# Redesigning a minibinder against a uracil-DNA glycosylase-like protein

The target is a uracil-DNA glycosylase-like domain-containing protein from Burkholderiaceae.

Target sequence: MSQQDYLIAMGISTWILQEPEASDASKVPEVASATPTKAEVPDAHQIPASDQSAWTFVVDQLQGDGNLLFDKILASLMLSRSQVQVISSSQALAGQASGQVILAMGAELSRKLLQSDEPFEELRGAIHSLEAGEMEWPVVLTYHPEHLLKRPIDKAKTWQDLILARSLI

Starting binder: SLEYEAMFAEAFPLMKENIPIVLKENGGKDDKELKEKVVKNLIDFLEMGMKDEEDLKLFEIFVKEAKKLI

The predicted pose of the binder on its target:
């Protein structure tokens, strides 16, 4: 059995066979999510200049390989640490977020920020908000880097969450 | 493993969609070096923490297919 046949037998043919892209590759399972949350009314450039900190990542306890994985998460968006704000959950609750969107990383952290007891999987995938004083930010939830080290399967889900957050900028 | 197969199947279409977005954000030109960096950076994220020989084998196939997008 060729390696290609092995992959087809295991059900991973959808991304290898690469039929004419317009017909099949664009038909990801229909998730009624991540649609156009919105373009601003103006047709002006919506992408901030590299000098602006459009992203606030809220994450606690970044160390070791979790810290390294966080850098790779930023790089996957073509970002570096100097282009984003990274703050703790306590700092976010104190209204210290400076970005246009908050990316909350971690199940317990997310419930703390949203003051919710709902299961994390019920909360993930939607756009939430954080209010502090007169300020309000859209919040997207995703997994903590330490979780992704333990369950790599969730990395694609985190990347979906990052793309969703990017669409809000 | 089946978990990694599912992850790669989910990630590949997202990568295909991301490339033109990043190109548009960076001047709109078909920049091969930028495409290489976009693909490499996602590959590096997905690779970290993989240990099983079987999963690494599947990853090598994913990488080969991803490079065709460049």
């Amino acid at each position: 059995m060729s390696q290609q046949d092995y992959l087809i037998a295991m059900g991973i043919s959808t991304w290898i066979l690469q039929e004419p892209e317009a017909s099949d590759a664009s038909k990801v399972p229909e998730v009624a999510s991540a649609t156009p949350t919105k373009a601003e009314v103006p047709d002006a450039h919506q992408i901030p200049a590299s000098d602006q900190s459009a992203w606030t990542f809220v994450v606690d306890q970044l160390q070791g390989d979790g810290n390294l994985l966080f850098d790779k998460i930023l790089a996957s968006l073509m970002l570096s640490r100097s282009q984003v704000q990274v703050i703790s959950s306590s700092q976010a609750l104190a209204g210290q977020a400076s970005g246009q969107v908050i990316l909350a990383m971690g199940a317990e952290l997310s419930r703390k920020l949203l003051q919710s007891d709902e299961p994390f999987e019920e909360l993930r995938g939607a756009i939430h908000s954080l209010e502090a004083g007169e300020m309000e930010w859209p919040v997207v939830l995703t997994y903590h880097p330490e979780h992704l080290l333990k369950r790599p399967i969730d990395k694609a889900k985190t990347w979906q969450d990052l793309i969703l957050a990017r669409s809000l900028i | 493993s089946l978990e990694y197969e599912a992850m790669f199947a989910e990630a590949f279409p997202l990568m295909k969609e991301n490339i033109p977005i990043v190109l548009k954000e960076n001047g709109g030109k078909d920049d091969k070096e930028l495409k290489e960096k976009v693909v490499k950076n996602l590959i590096d994220f997905l690779e970290m923490g993989m240990k099983d020989e079987e999963d690494l084998k599947l990853f090598e196939i994913f990488v080969k297919e991803a490079k065709k997008l460049i």

Every structure and every effect on binding below comes from computation, not experiment.

## Around target Trp15

The first variant changes binder Phe8 to Leu, Ala11 to Leu and Pro13 to Asp, and its predicted affinity is about that of the template (the best design so far, here the starting binder). Leu8 nearly lets go of target Trp15, while Leu11 settles against target Ala156 and Trp159. Loss and gain may cancel, and the template stays.

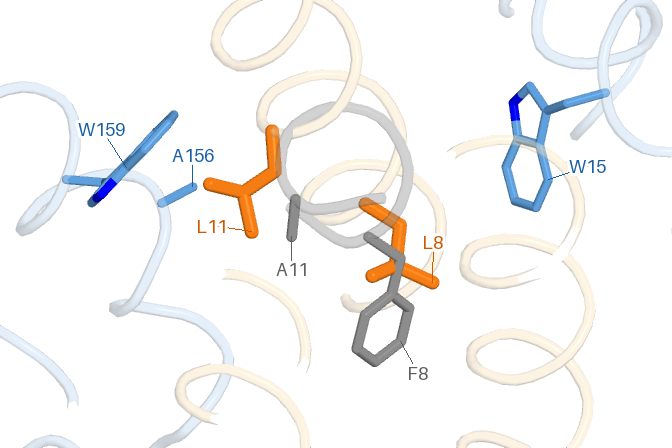
Ala11 to Leu and Phe8 to Leu, old side chains gray and new ones orange, with target Trp15, Ala156 and Trp159 in blue. Each close-up shows one of several predicted models, with close polar atoms joined by dashes; the discussion ignores those that don't recur across predictions.

Against the template, Glu5 to Lys, Glu65 to Lys and Ile70 to Val compute as negative for binding. Binder position 5 loses target Ile12, and position 65 keeps target Trp15 but loses Ile16. The charge reversals may loosen this edge, though neither glutamate has a salt bridge to lose.

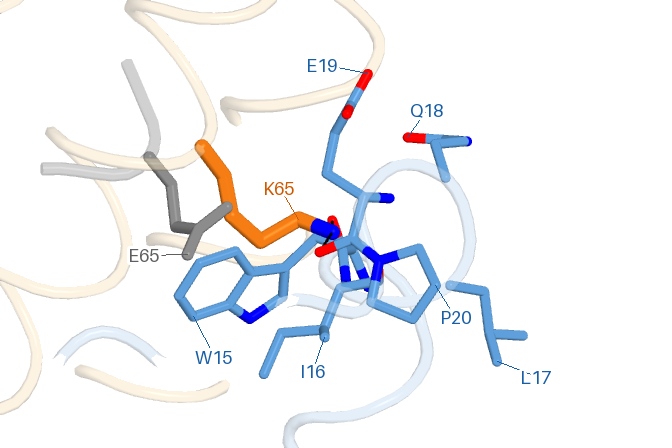
Glu65 to Lys beside target Trp15 through Pro20.

## Target Trp159 and the neighboring helices

For this binder, Leu14 to Val, Val22 to Ile and Glu54 to Asp are predicted to hinder binding. Leu14 spans target Trp159, Gln160 and Ile163, and the shorter Val14 misses Ile163. Ile22 adds target Trp159 and Arg166, but the binder shifts and its Phe8 leaves target Trp15.

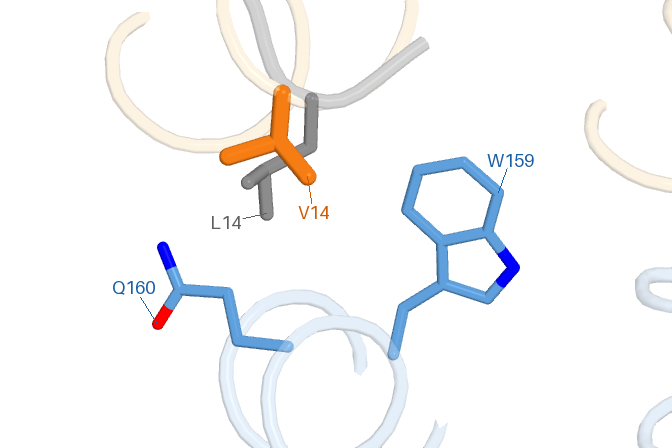
Leu14 to Val near target Trp159 and Gln160, with the old binder laid onto the new pose.

The variant with Leu14 to Ile, Met48 to Ala and Glu54 to Gly underperforms the template in the prediction. From a binder loop, Met48 reaches target Asp65, Leu68, Leu69, Lys72 and Leu149. Alanine keeps only Lys72 and the backbone hydrogen bond to target Lys155, probably leaving a largely hydrophobic pocket unfilled. Ile14 also loses target Ile163, so the cost may be shared.

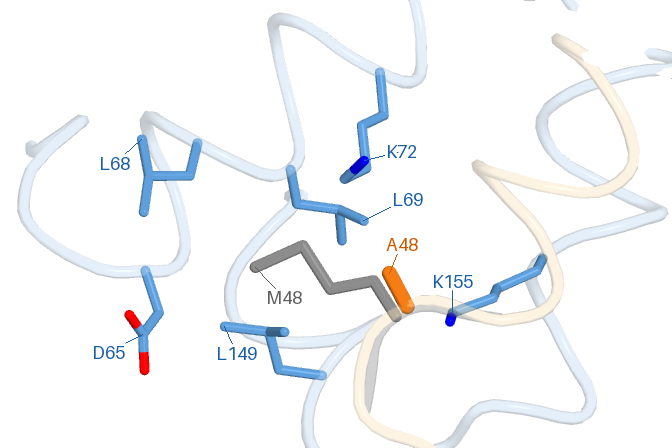
Met48 to Ala among target Asp65, Leu68, Leu69, Lys72, Leu149 and Lys155.

If the binder takes on Met15 to Phe, Lys37 to Gln and Asn41 to Asp, its engagement is expected to be impaired. Phe15 gains target Trp159, but Gln37 drops target Met78, and Asp41 lacks Asn41's hydrogen bond to the backbone of target Ala75. That loss makes chemical sense: an amide can donate to a backbone carbonyl, while a carboxylate cannot.

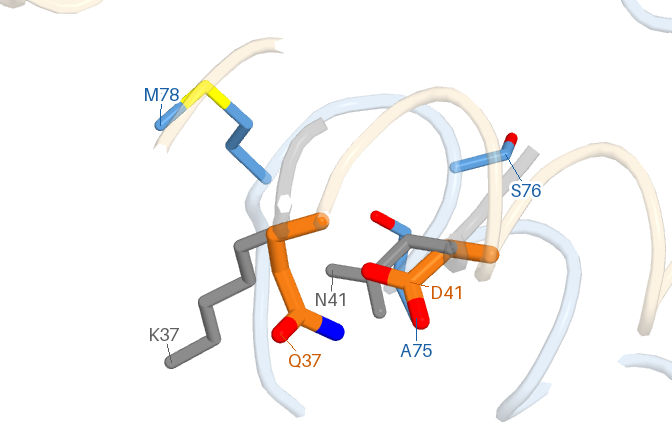
Asn41 to Asp and Lys37 to Gln by target Ala75, Ser76 and Met78.

For Phe8 to Leu, Phe45 to Arg and Glu65 to Lys, predicted binding is far lower. The variant cannot be placed reliably, so its contacts are unknown. In the template, Phe45 nestles among target Leu69, Lys72, Ile73, Leu148, Lys155 and Trp159. A positive charge in that greasy, lysine-flanked site is the likeliest problem, although it is not tested alone.

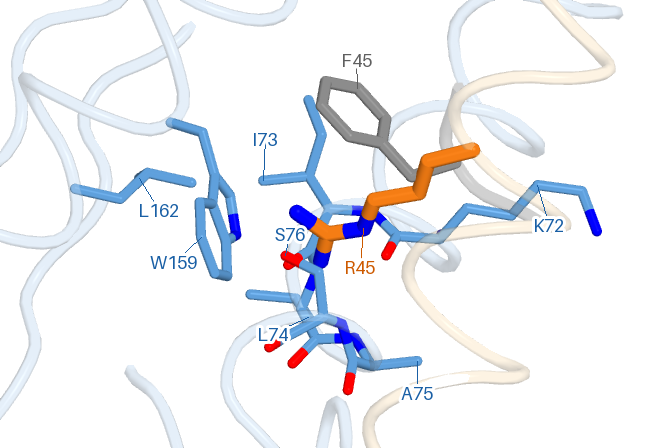
Phe45 to Arg, laid onto the earlier pose, near target Lys72, Ile73 and Trp159.

With Glu10 to Ile, Ala11 to Arg and Val22 to Thr, modelled affinity is severely compromised. Glu10 rests on target Ala156, whereas neither Ile10 nor Arg11 holds a lasting contact. Thr22 trades target Met78 for a hydrogen bond to target Arg166, which apparently cannot make up for the lost packing.

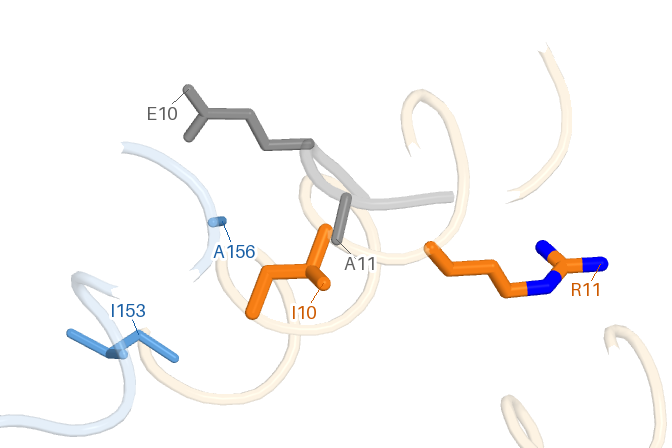
Glu10 to Ile and Ala11 to Arg near target Ile153 and Ala156, with the old binder superimposed.

Leu42 to Met, Lys67 to Arg and Ile70 to Val compute as positive for binding, and this variant becomes the template. Met42 keeps target Trp159 and adds Ser76. As the pose adjusts, binder Ala11 meets Trp159 and binder Asn18 hydrogen-bonds to the Ser76 backbone. Flexible methionine plausibly fits better here, but Arg67 and Val70, though not in steady contact with the target, could contribute indirectly.

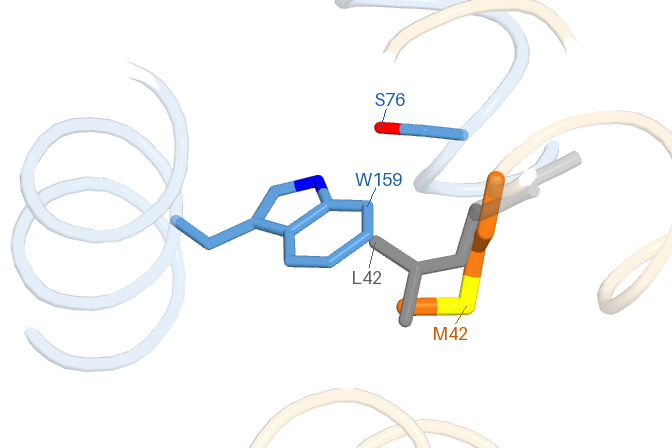
Leu42 to Met with target Ser76 and Trp159.

## The binder's first helix at target Ala156

On the new template, Leu2 to Ile, Ala11 to Val and Leu34 to Phe are predicted to hinder binding. Position 11 moves from target Trp159 to Ala156, and binder Met42 loses target Ser76, although Phe34 gains target Met78. Valine branches close to the backbone, which may sit awkwardly in this helix.

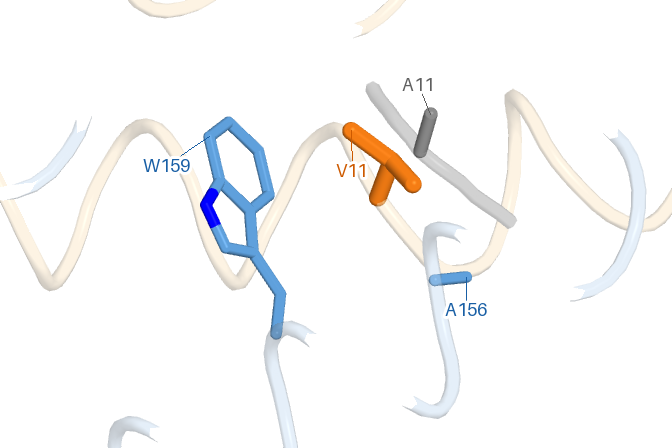
Ala11 to Val beside target Ala156 and Trp159.

The variant with Ala11 to Asp, Leu14 to Ile and Asn41 to Asp falls far short of the template in predicted binding. Positions 11 and 14 both leave target Trp159, with Ile14 retaining only target Gln160. Asp41 again lacks the bond to target Ala75, and binder Asn18 loses its bonds to target Ser76 and Arg166.

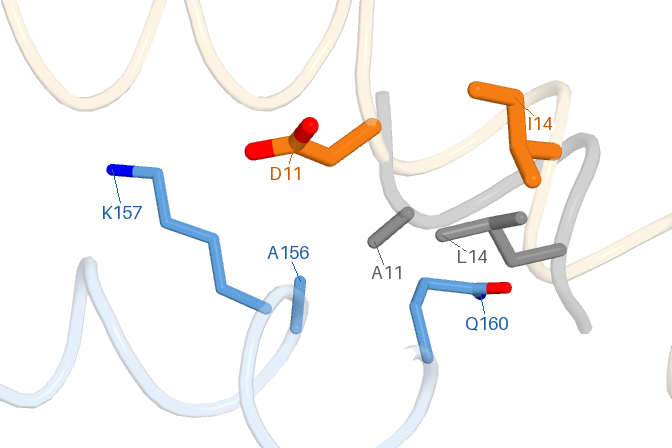
Leu14 to Ile and Ala11 to Asp near target Ala156, Lys157 and Gln160, with the old binder superimposed.

## The binder's second helix, from target Ala75 to Lys155

If the binder takes on Glu5 to Tyr, Asn41 to Met and Leu46 to Glu, engagement is expected to be badly impaired. Tyr5 finds target Tyr6, but Met41 gives up the hydrogen bond to target Ala75. Glu46 keeps its backbone bond to target Lys155 while losing leucine's packing against that residue and target Trp159. A new peripheral contact seems poor compensation.

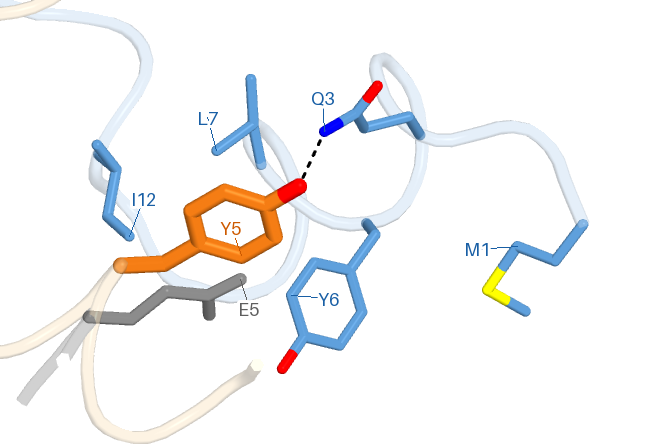
Glu5 to Tyr near target Tyr6, Leu7 and Ile12.

For Ile21 to Met, Met42 to Glu and Phe62 to Tyr, computed binding is much lower. Met21 still meets target Arg166, and Tyr62 gains target Trp15. Glu42 loses target Ser76 and lies against Trp159, where stripping water from a carboxylate is probably costly.

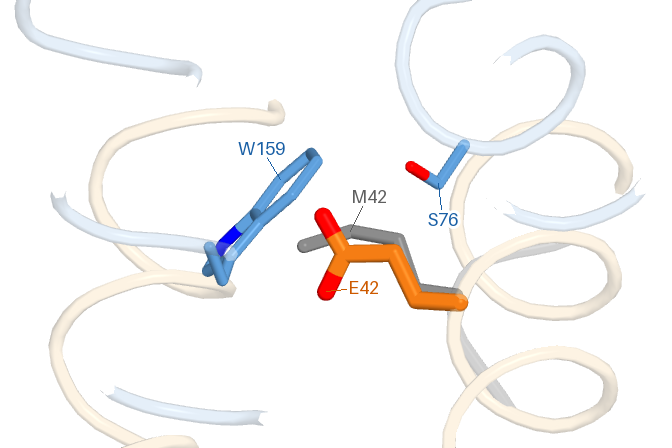
Met42 to Glu by target Ser76 and Trp159, with the old binder superimposed.

With Asn41 to Phe, Leu46 to Lys and Leu58 to Val, predicted affinity is heavily compromised. Phe41 spreads over target Ala75, Ser76 and Met78 but cannot supply asparagine's hydrogen bond. Lys46 keeps the backbone bond to target Lys155 yet no longer packs against it, perhaps because like charges repel.

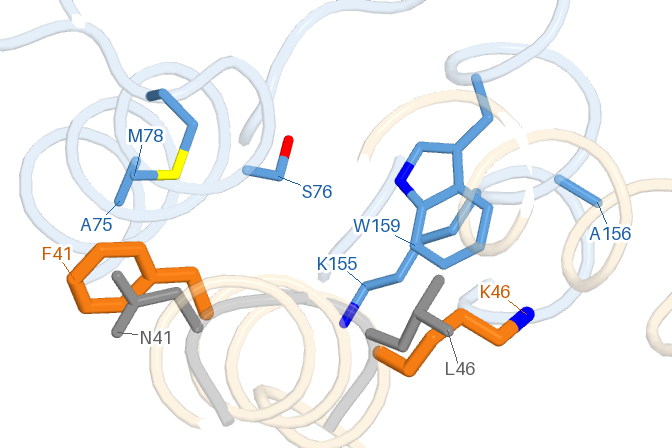
Asn41 to Phe and Leu46 to Lys near target Ala75, Met78, Lys155 and Trp159, with the old binder superimposed.

## The target's Trp159 face and Leu69 pocket

Ala11 to Met, Leu14 to Phe and Glu17 to Asn compute as positive for binding, and all three carry forward into the template. Met11 touches both target Ala156 and Trp159, where alanine reaches only the latter. Phe14 gives up Ala156 but still covers target Trp159, Gln160 and Ile163, while Asn17 withdraws from Ile163. The larger hydrophobic pair probably fills this face better, though no change is isolated.

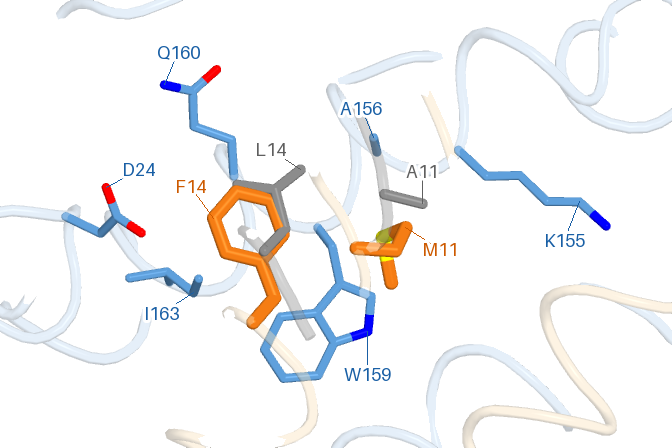
Leu14 to Phe and Ala11 to Met against target Ala156, Trp159, Gln160 and Ile163.

For this template, Glu5 to Lys, Met48 to Ile and Glu65 to Lys are predicted to hinder binding. Ile48 holds target Leu68, Leu69 and Lys72 but misses Asp65 and Leu149, suggesting that methionine's reach matters as well as its hydrophobicity. Position 65 also swaps target Ile16 for Trp15.

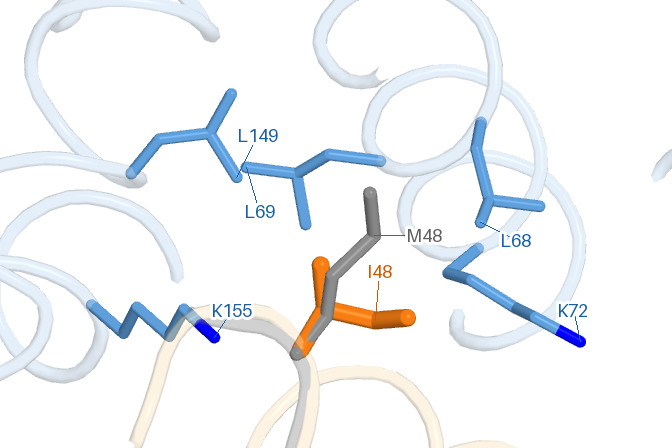
Met48 to Ile among target Leu68, Leu69, Lys72 and Leu149, with the old binder superimposed.

The variant with Glu5 to Ala, Phe14 to Val and Leu46 to Lys greatly underperforms the template in modelled binding. Ala5 picks up target Tyr6, but Val14 loses target Gln160, and Lys46 loses the backbone hydrogen bond to target Lys155. Binder Phe45 also slips off target Lys72, so the disturbance appears to reach the center of the interface.

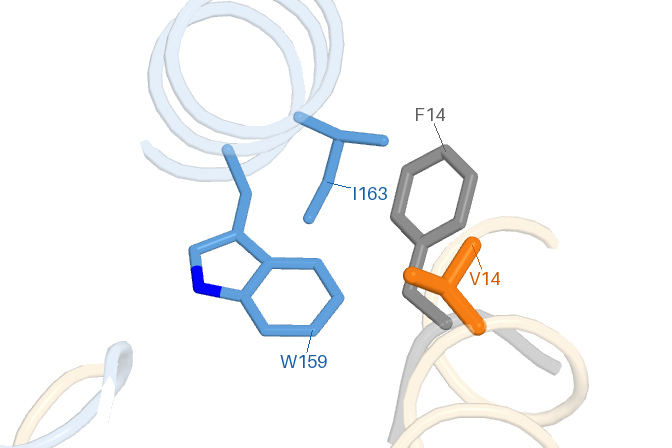
Phe14 to Val near target Trp159 and Ile163, with the old binder superimposed.

## The whole interface

The best design carries Ala11 to Met, Leu14 to Phe, Glu17 to Asn, Leu42 to Met, Lys67 to Arg and Ile70 to Val. It is predicted to bind far better than the starting binder, with a confidently modelled interface.

Final binder: SLEYEAMFAEMFPFMKNNIPIVLKENGGKDDKELKEKVVKNMIDFLEMGMKDEEDLKLFEIFVKEARKLV

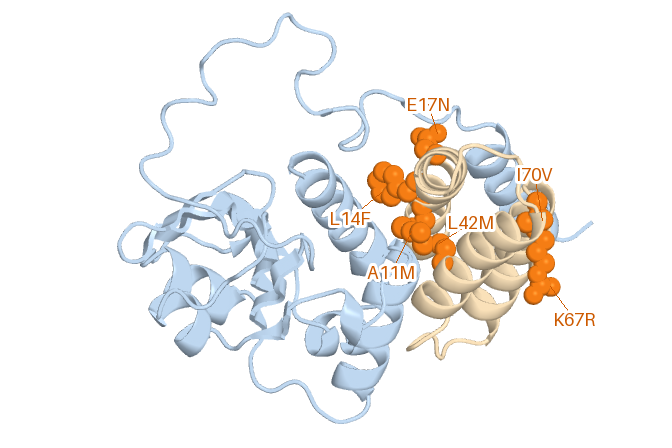
The final complex, target pale blue and binder pale orange, with side chains that differ from the start as orange spheres.

The predictions favor a hydrophobic cluster around target Trp159, with flexible methionines at binder positions 11 and 42 and phenylalanines at 14 and 45. Next to it, they favor the long, unbranched binder Met48 in the pocket by target Leu69 and Leu149. Hydrogen bonds frame this packing: binder Asn41 to the backbone of target Ala75, binder Asn18 to target Arg166, and the binder backbone at 45, 46 and 48 to target Lys155. At the edge, binder Phe8, Phe12, Ile61 and Phe62 surround target Trp15.

Because the changes always come in groups, what to avoid is an inference. The predictions disfavor charges at binder positions 11, 42, 45 and 46, beta-branched residues at 11, 14 and 48, alanine at 48, and lysine at 5 or 65. They also favor keeping Asn41, even over a larger side chain that touches more of the target.